# Substitutions in a minibinder against a Bacillota thioredoxin family protein

Target, a thioredoxin family protein from Bacillota: MAKRKVKRKRKLLYFMASWCGPCKHLREYYFDGLAAVFPGQVDFIDAEREPELARFYKVARIPLIVFLENGKEVKRYDGSQNFGFEEFEKFLMEGEANDNDKKNAENING

Starting binder, 64 residues: MTVLEKLKELEKQGLVSIEKEKNDEGNIIYKVEFYDPDDPDAEPYIGYAIPDSDGNYFLIIAAN

The predicted pose of the binder on its target:
Amino acid sequence: MAKRKVKRKRKLLYFMASWCGPCKHLREYYFDGLAAVFPGQVDFIDAEREPELARFYKVARIPLIVFLENGKEVKRYDGSQNFGFEEFEKFLMEGEANDNDKKNAENING
Amino acid sequence: MTVLEKLKELEKQGLVSIEKEKNDEGNIIYKVEFYDPDDPDAEPYIGYAIPDSDGNYFLIIAAN
């Protein structure tokens, strides 16, 4: 079996519900656009329709964004963190490339 | 104590209001309004108690 270092699969899970005004606003303001740029990498999950998934991620307050790398949560954003919207885009972009390989290649050539 | 039992205790204390609803899937869900006892002029925030496939309820609230 040939094992290769392949791009990391990074996704965002956006937990929301139809009764959540702030969820709809934030989705329309930013995350719909992000999903269009990164197709298949932003999942909008209605916590009422997906209660098992909401329970698995221990969703208690929405909107909630869970950062997945290869199917595993590596962090989450619930509004208490102080980082800008570019953090979401950066996360998804970095999943398509190996950061260490690019950095090492530049050092060797440079 | 279950989530619904905890919510009923809070309702007896006047800290929440609970309204029974049925969602599009036919499940019984509960709309919950949370009151701030330290600021009665504050808008209550909204949550829902939602059943999982085993019928156990968990609470999700909307951030303001």

The site on the target comprised W19, C20 and P22, a stretch from A47 to R55 that runs from loop into helix, and the loop from V59 to P63. All structures and outcomes here are unverified predictions from a structural model, not measurements. Every substitution was made in the binder and judged against the parent, the best design up to that point.

## A63S

The backbone of binder A63 hydrogen-bonded to that of target I62. According to the model, A63S likely had no effect on binding, and the parent stayed. Serine kept the bond, which needs no particular side chain, and binder F58 gained a contact with target R55.

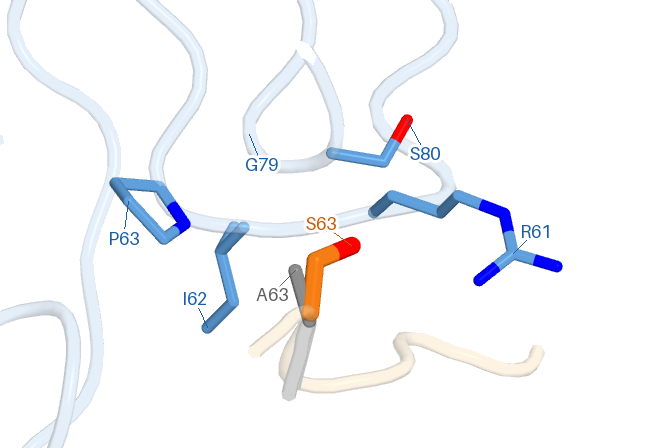
A63S near target R61, I62 and P63, with the old side chain gray, the new one orange and target residues blue. Here and below, any dashes link polar atoms that lie close in one sampled model; a bond that most other predictions lack is treated as absent in the text.

## D24F

Binder loop residue D24 formed a salt bridge with target R49. D24F seemed binding-neutral in the prediction and was not adopted. The ring lay against R49, so packing could apparently stand in for the charge pair.

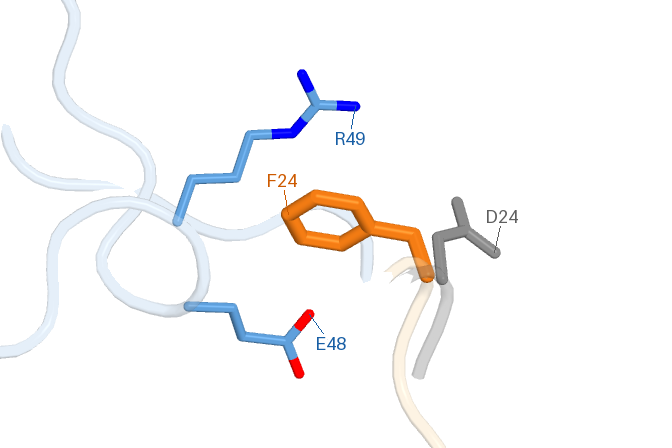
D24F beside target E48 and R49.

## I46M and I61D

Binder I46, in strand 3, grazed target W19, while binder I61 paired its backbone with target A60 and I62 and rested on target R61. The binder bearing both substitutions was predicted to bind less well than the parent. It had no reliable pose, so neither change could be singled out.

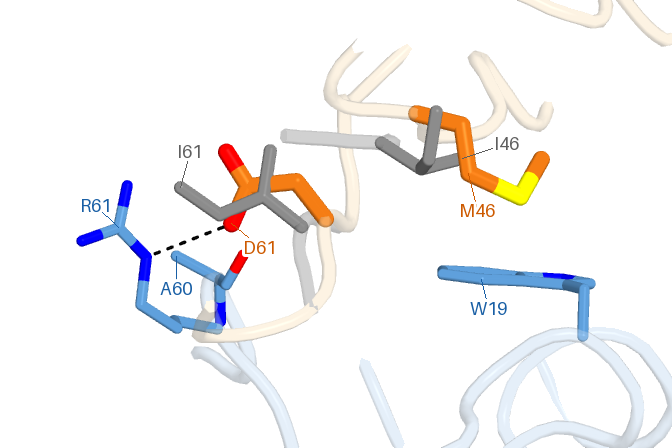
I46M and I61D with target W19, A60 and R61.

## I46P and D54E

Binder I46 lay at the edge of target W19, and binder loop residue D54 had no lasting target contact. By the model's account, this pair likely diminished binding. No dependable pose emerged. Proline lacks a backbone NH and may have disturbed strand 3, though it was not tested alone.

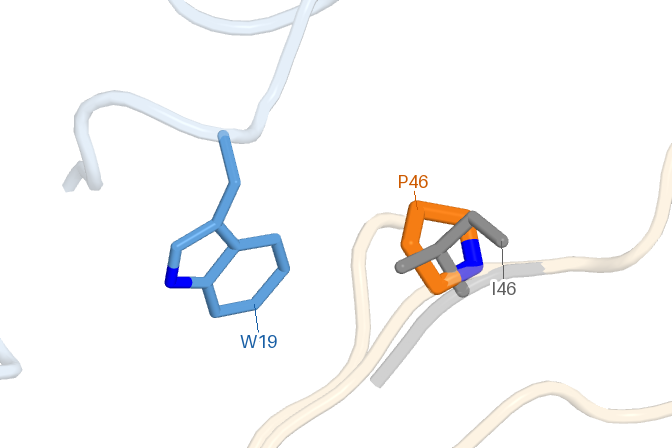
I46P near target W19.

## D52N and F58G

Binder D52 lay against target R55 and formed a salt bridge with it. Binder F58, in strand 4, covered target P51 and A54. Together the substitutions seemed to hurt predicted binding badly, and the model could not place the binder with confidence. A charge pair and a large nonpolar surface had been removed at once.

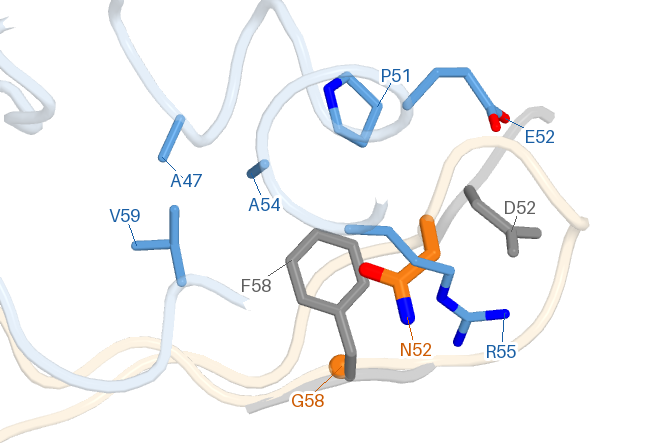
D52N and F58G, overlaid on the parent's pose, with target P51, A54 and R55.

## N23D and I50L

Binder N23, in strand 1, hydrogen-bonded to target E48, and binder I50, in strand 3, packed against the same residue. This design was predicted to bind far more weakly than the parent, and its pose was uncertain. Aspartate could have repelled E48, or leucine could have fitted poorly.

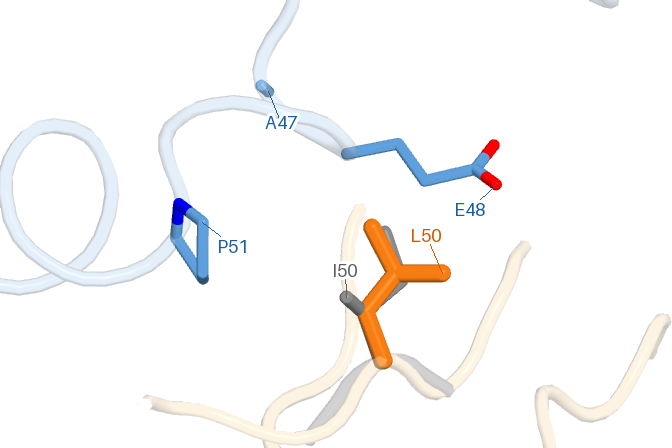
I50L, overlaid on the parent's pose, with target A47, E48 and P51.

## F58D

This time binder F58, the ring over target P51 and A54, was changed alone. The model indicated that F58D likely diminished binding greatly, leaving no trustworthy pose. That helical patch probably needed a bulky nonpolar partner, which neither aspartate nor the earlier glycine provided.

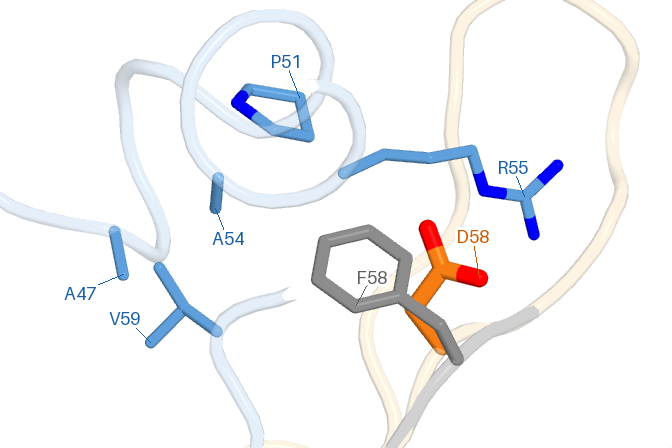
F58D, overlaid on the parent's pose, with target P51, A54 and R55.

## E25Q and N56E

Binder loop residue E25 made a salt bridge with target R49, whereas binder N56, in strand 4, had no persistent contact. The pair seemed to help predicted binding, and this design became the parent.

Q25 now packed against R49, and E56 formed a salt bridge with target R55. Binder F58 also reached R55, while binder I61 lost its packing on target R61. The new bridge was a plausible source of the gain, but the two changes were not separated.

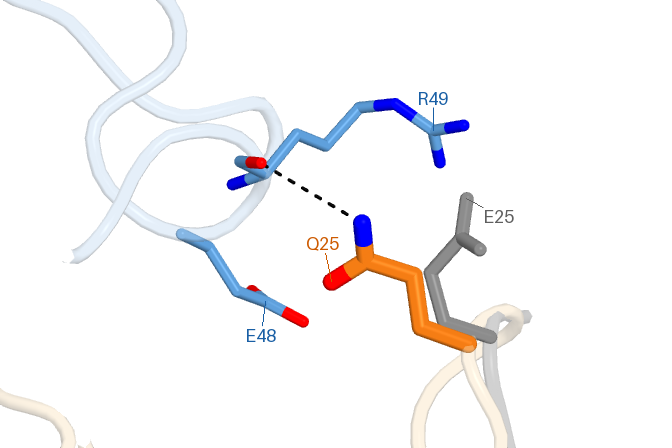
E25Q beside target E48 and R49.

## I50V and E56Q

Binder I50 rested on target E48, and binder E56 bridged to target R55. With both replaced, the binder was expected to hold less well than the parent. V50 still met E48, but Q56 only brushed R55. The lost charge pair may have been responsible, although the smaller valine could have contributed.

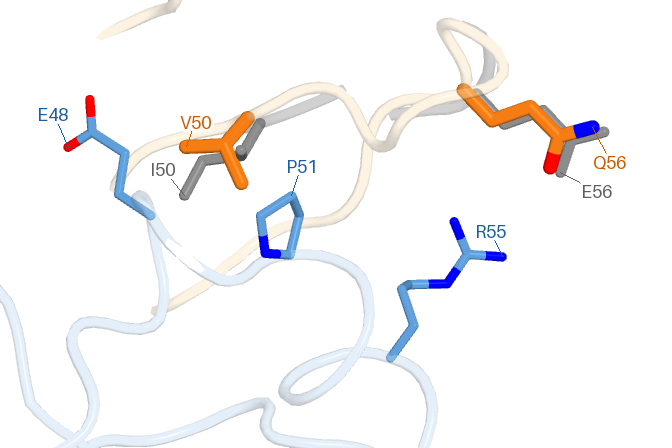
I50V and E56Q with target E48, P51 and R55.

## A62R and A63K

Binder A62 sat against target W19 and C20, and binder A63 made its backbone bond to target I62. In the model, these substitutions likely weakened binding severely, and no clear pose remained. Long, charged side chains were probably hard to accommodate on this largely nonpolar surface.

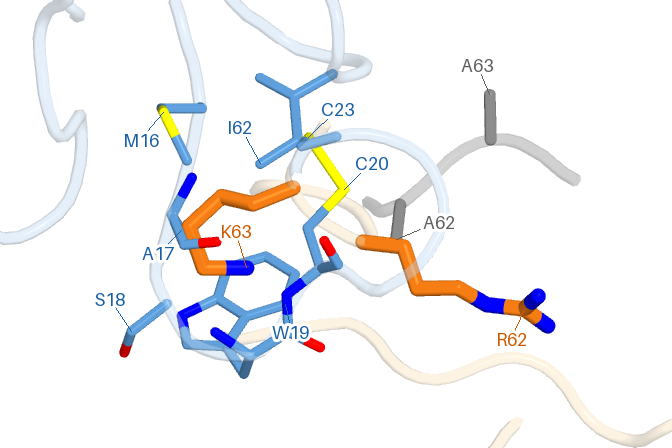
A62R and A63K, overlaid on the parent's pose, with target W19, C20 and I62.

## N23K

Binder N23 both hydrogen-bonded to and packed against target E48. N23K seemed very damaging to predicted binding, and the binder could not be reliably placed. Lysine might have been expected to pair with the glutamate, so the short neutral amide may have mattered more than charge complementarity.

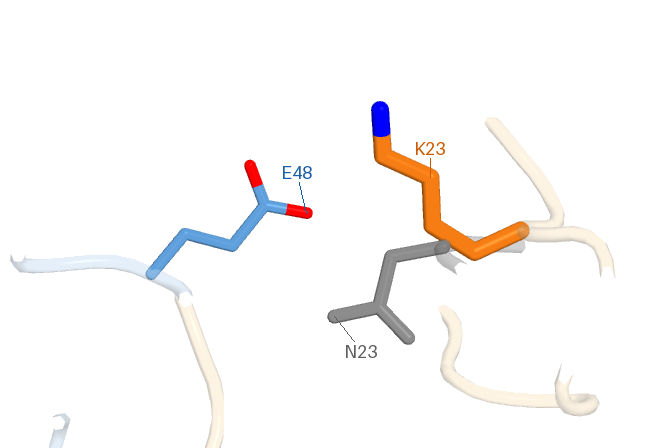
N23K beside target E48.

## D52G

Binder D52, in strand 3, held a salt bridge with target R55. The binder bearing D52G was predicted to bind better than the parent and replaced it.

Glycine only skimmed target E52 and R55, but binder D54 now formed a bridge to R55. Removing the aspartate may have let the adjoining loop adjust, or eased crowding among negative charges.

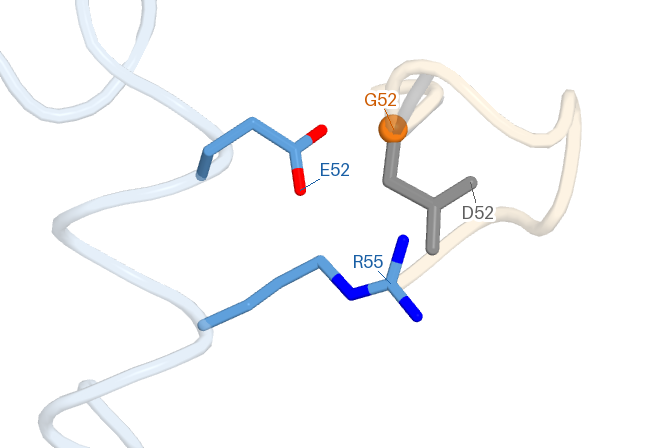
D52G with target E52 and R55.

## D24E and E56D

Binder D24 and E56 formed salt bridges with target R49 and R55, respectively. Going by the model, swapping these acids likely reduced binding sharply.

E24 kept its bridge, but the shorter D56 hardly reached R55. Binder N23 also lost its hydrogen bond to target E48, and binder Q25 its packing on R49. Both charges were conserved, which suggested that side-chain length mattered at one or both positions.

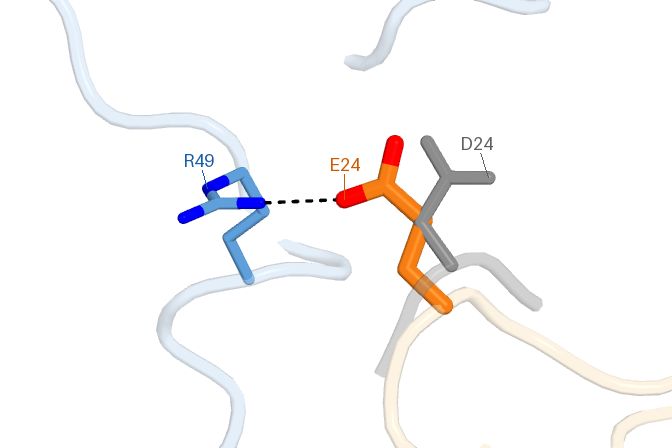
D24E beside target R49.

## Y48F

Binder Y48, in strand 3, lay against target W19. Y48F seemed to hurt computed binding and was set aside. Phenylalanine still packed on W19, so the contacts did not explain why the hydroxyl was preferred.

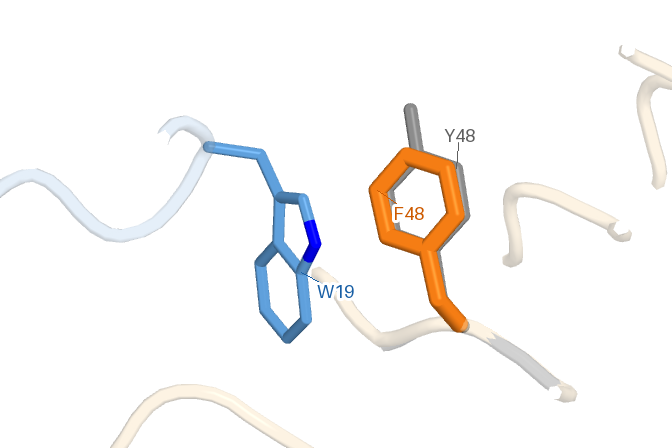
Y48F beside target W19.

## D24A

Binder D24, still bridged to target R49, was shortened to alanine. This binder was predicted to attach less well than the parent. A24 made no stable contact, and binder Q25 slipped off R49. Since phenylalanine had been tolerated in an earlier parent, the position probably needed a side chain able to reach R49, charged or not.

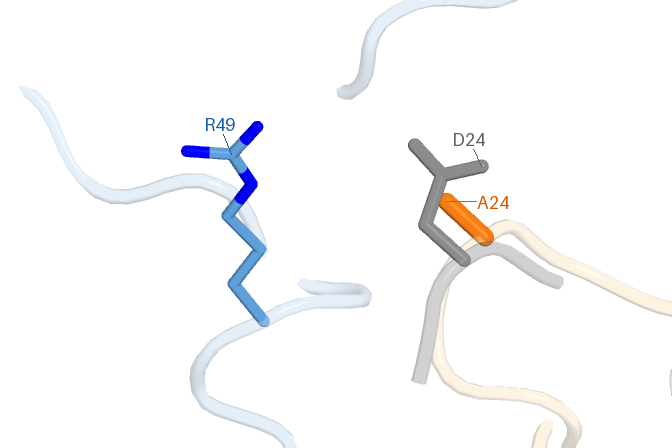
D24A beside target R49.

## E56I and I61V

Binder E56 bridged to target R55, and binder I61 paired its backbone with target A60 and I62. The model suggested that this combination likely cost a great deal of binding, and it gave no firm pose. Isoleucine could not make the salt bridge, but the valine's share remained unknown.

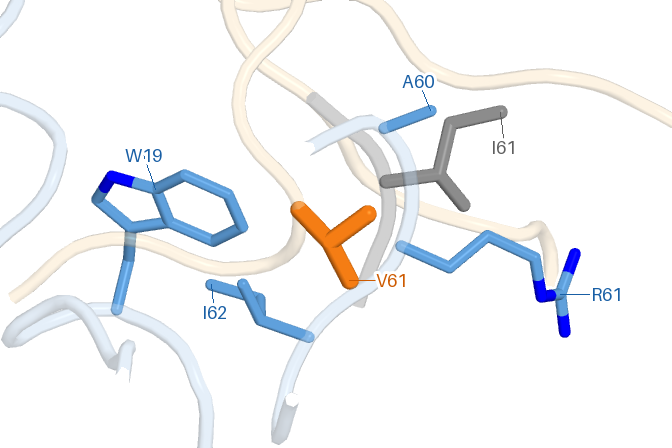
I61V, overlaid on the parent's pose, with target A60, R61 and I62.

## D54Q and I60L

Binder D54 bridged to target R55, while binder I60, in strand 4, packed against target W19 and I62. The pair seemed to harm predicted binding considerably.

Q54 had no regular contact. L60 kept W19 but traded I62 for target A47, V59 and A60. Binder A62 came off W19, and binder Q25 off target R49. Either the missing bridge or the altered packing could have accounted for the decline.

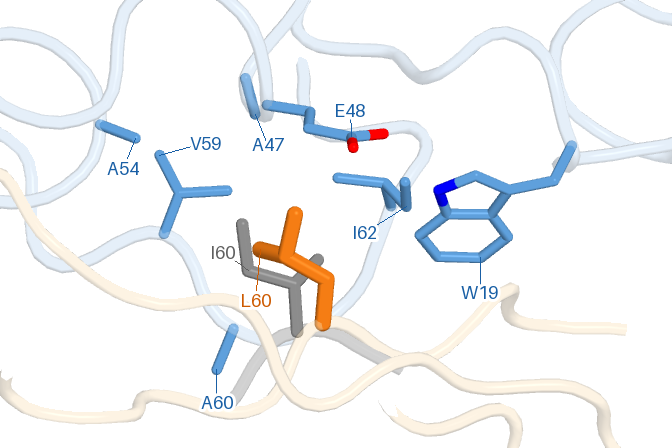
I60L among target W19, A47, V59, A60 and I62.

## L59K and I61L

Binder L59, in strand 4, lightly touched target V59 and A60, next to the backbone pairing made by binder I61. The binder carrying both changes was expected to bind far worse than the parent. No convincing pose was found. Either change might have unsettled that pairing.

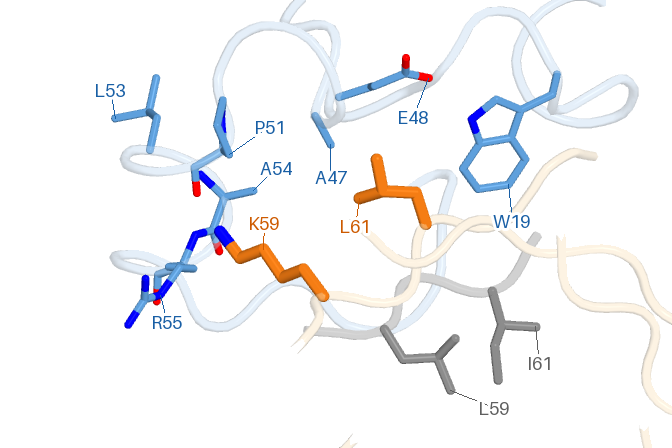
L59K and I61L, overlaid on the parent's pose, with target W19, A47, P51 and A54.

## Y45E and A62P

Binder Y45, in strand 3, made no consistent target contact, and binder A62 sat on target W19 and C20. According to the model, these substitutions likely enhanced binding greatly, and both were kept.

E45 formed a salt bridge with target R61, and P62 retained the contacts with W19 and C20. Binder N23, I50 and A63 gained packing on target E48, A47 and P22, respectively. The added charge pair and a backbone stiffened by proline could each have helped, but neither was tested alone.

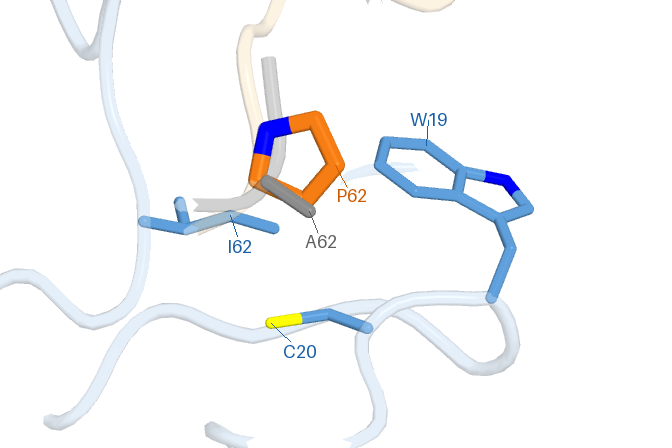
A62P with target W19, C20 and I62.

## The final design

The best design carried E25Q, Y45E, D52G, N56E and A62P. It was predicted to bind far better than the starting binder, with a confidently modelled interface.

Final sequence: MTVLEKLKELEKQGLVSIEKEKNDQGNIIYKVEFYDPDDPDAEPEIGYAIPGSDGEYFLIIPAN

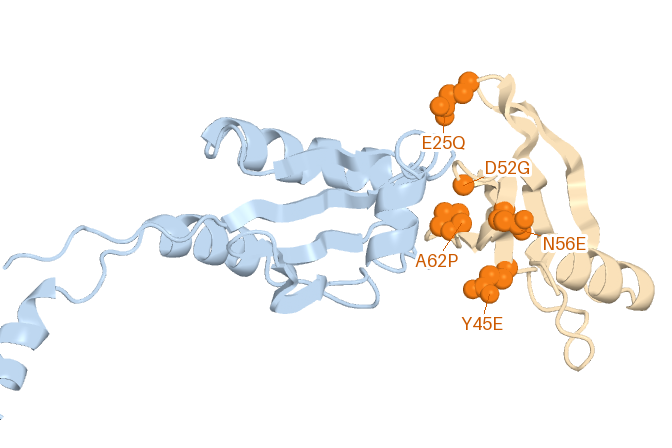
The final complex, with the target pale blue, the binder pale orange and the side chains that differ from the start as orange spheres.

## What this target wants

The predictions favored nonpolar contacts around a short stretch of backbone pairing. Binder F58 covered target P51, A54 and R55, while binder Y48, I60 and P62 gathered around target W19, with tyrosine preferred to phenylalanine at 48. Binder residues 61 and 63 bonded through their backbones to the target's A60–I62 segment. Serine was tolerated at 63, but every design that changed I61 fared worse, always alongside a second substitution.

Around this core, the predictions favored binder side chains that reached the target's arginines: aspartate or phenylalanine at 24 for R49, glutamate at 45 for R61, and aspartate at 54 for R55, with glycine at 52. Glutamate at 56 also belonged to the favored designs, although its bridge to R55 was not among the final contacts. Target E48 was met by binder N23 and I50, and target E52 hydrogen-bonded to binder S53.

The clearest changes to avoid in the binder were aspartate at 58, lysine at 23 and alanine at 24. The predictions also disfavored long basic residues placed together at 62 and 63, and even conservative swaps at the interface often lowered expected binding.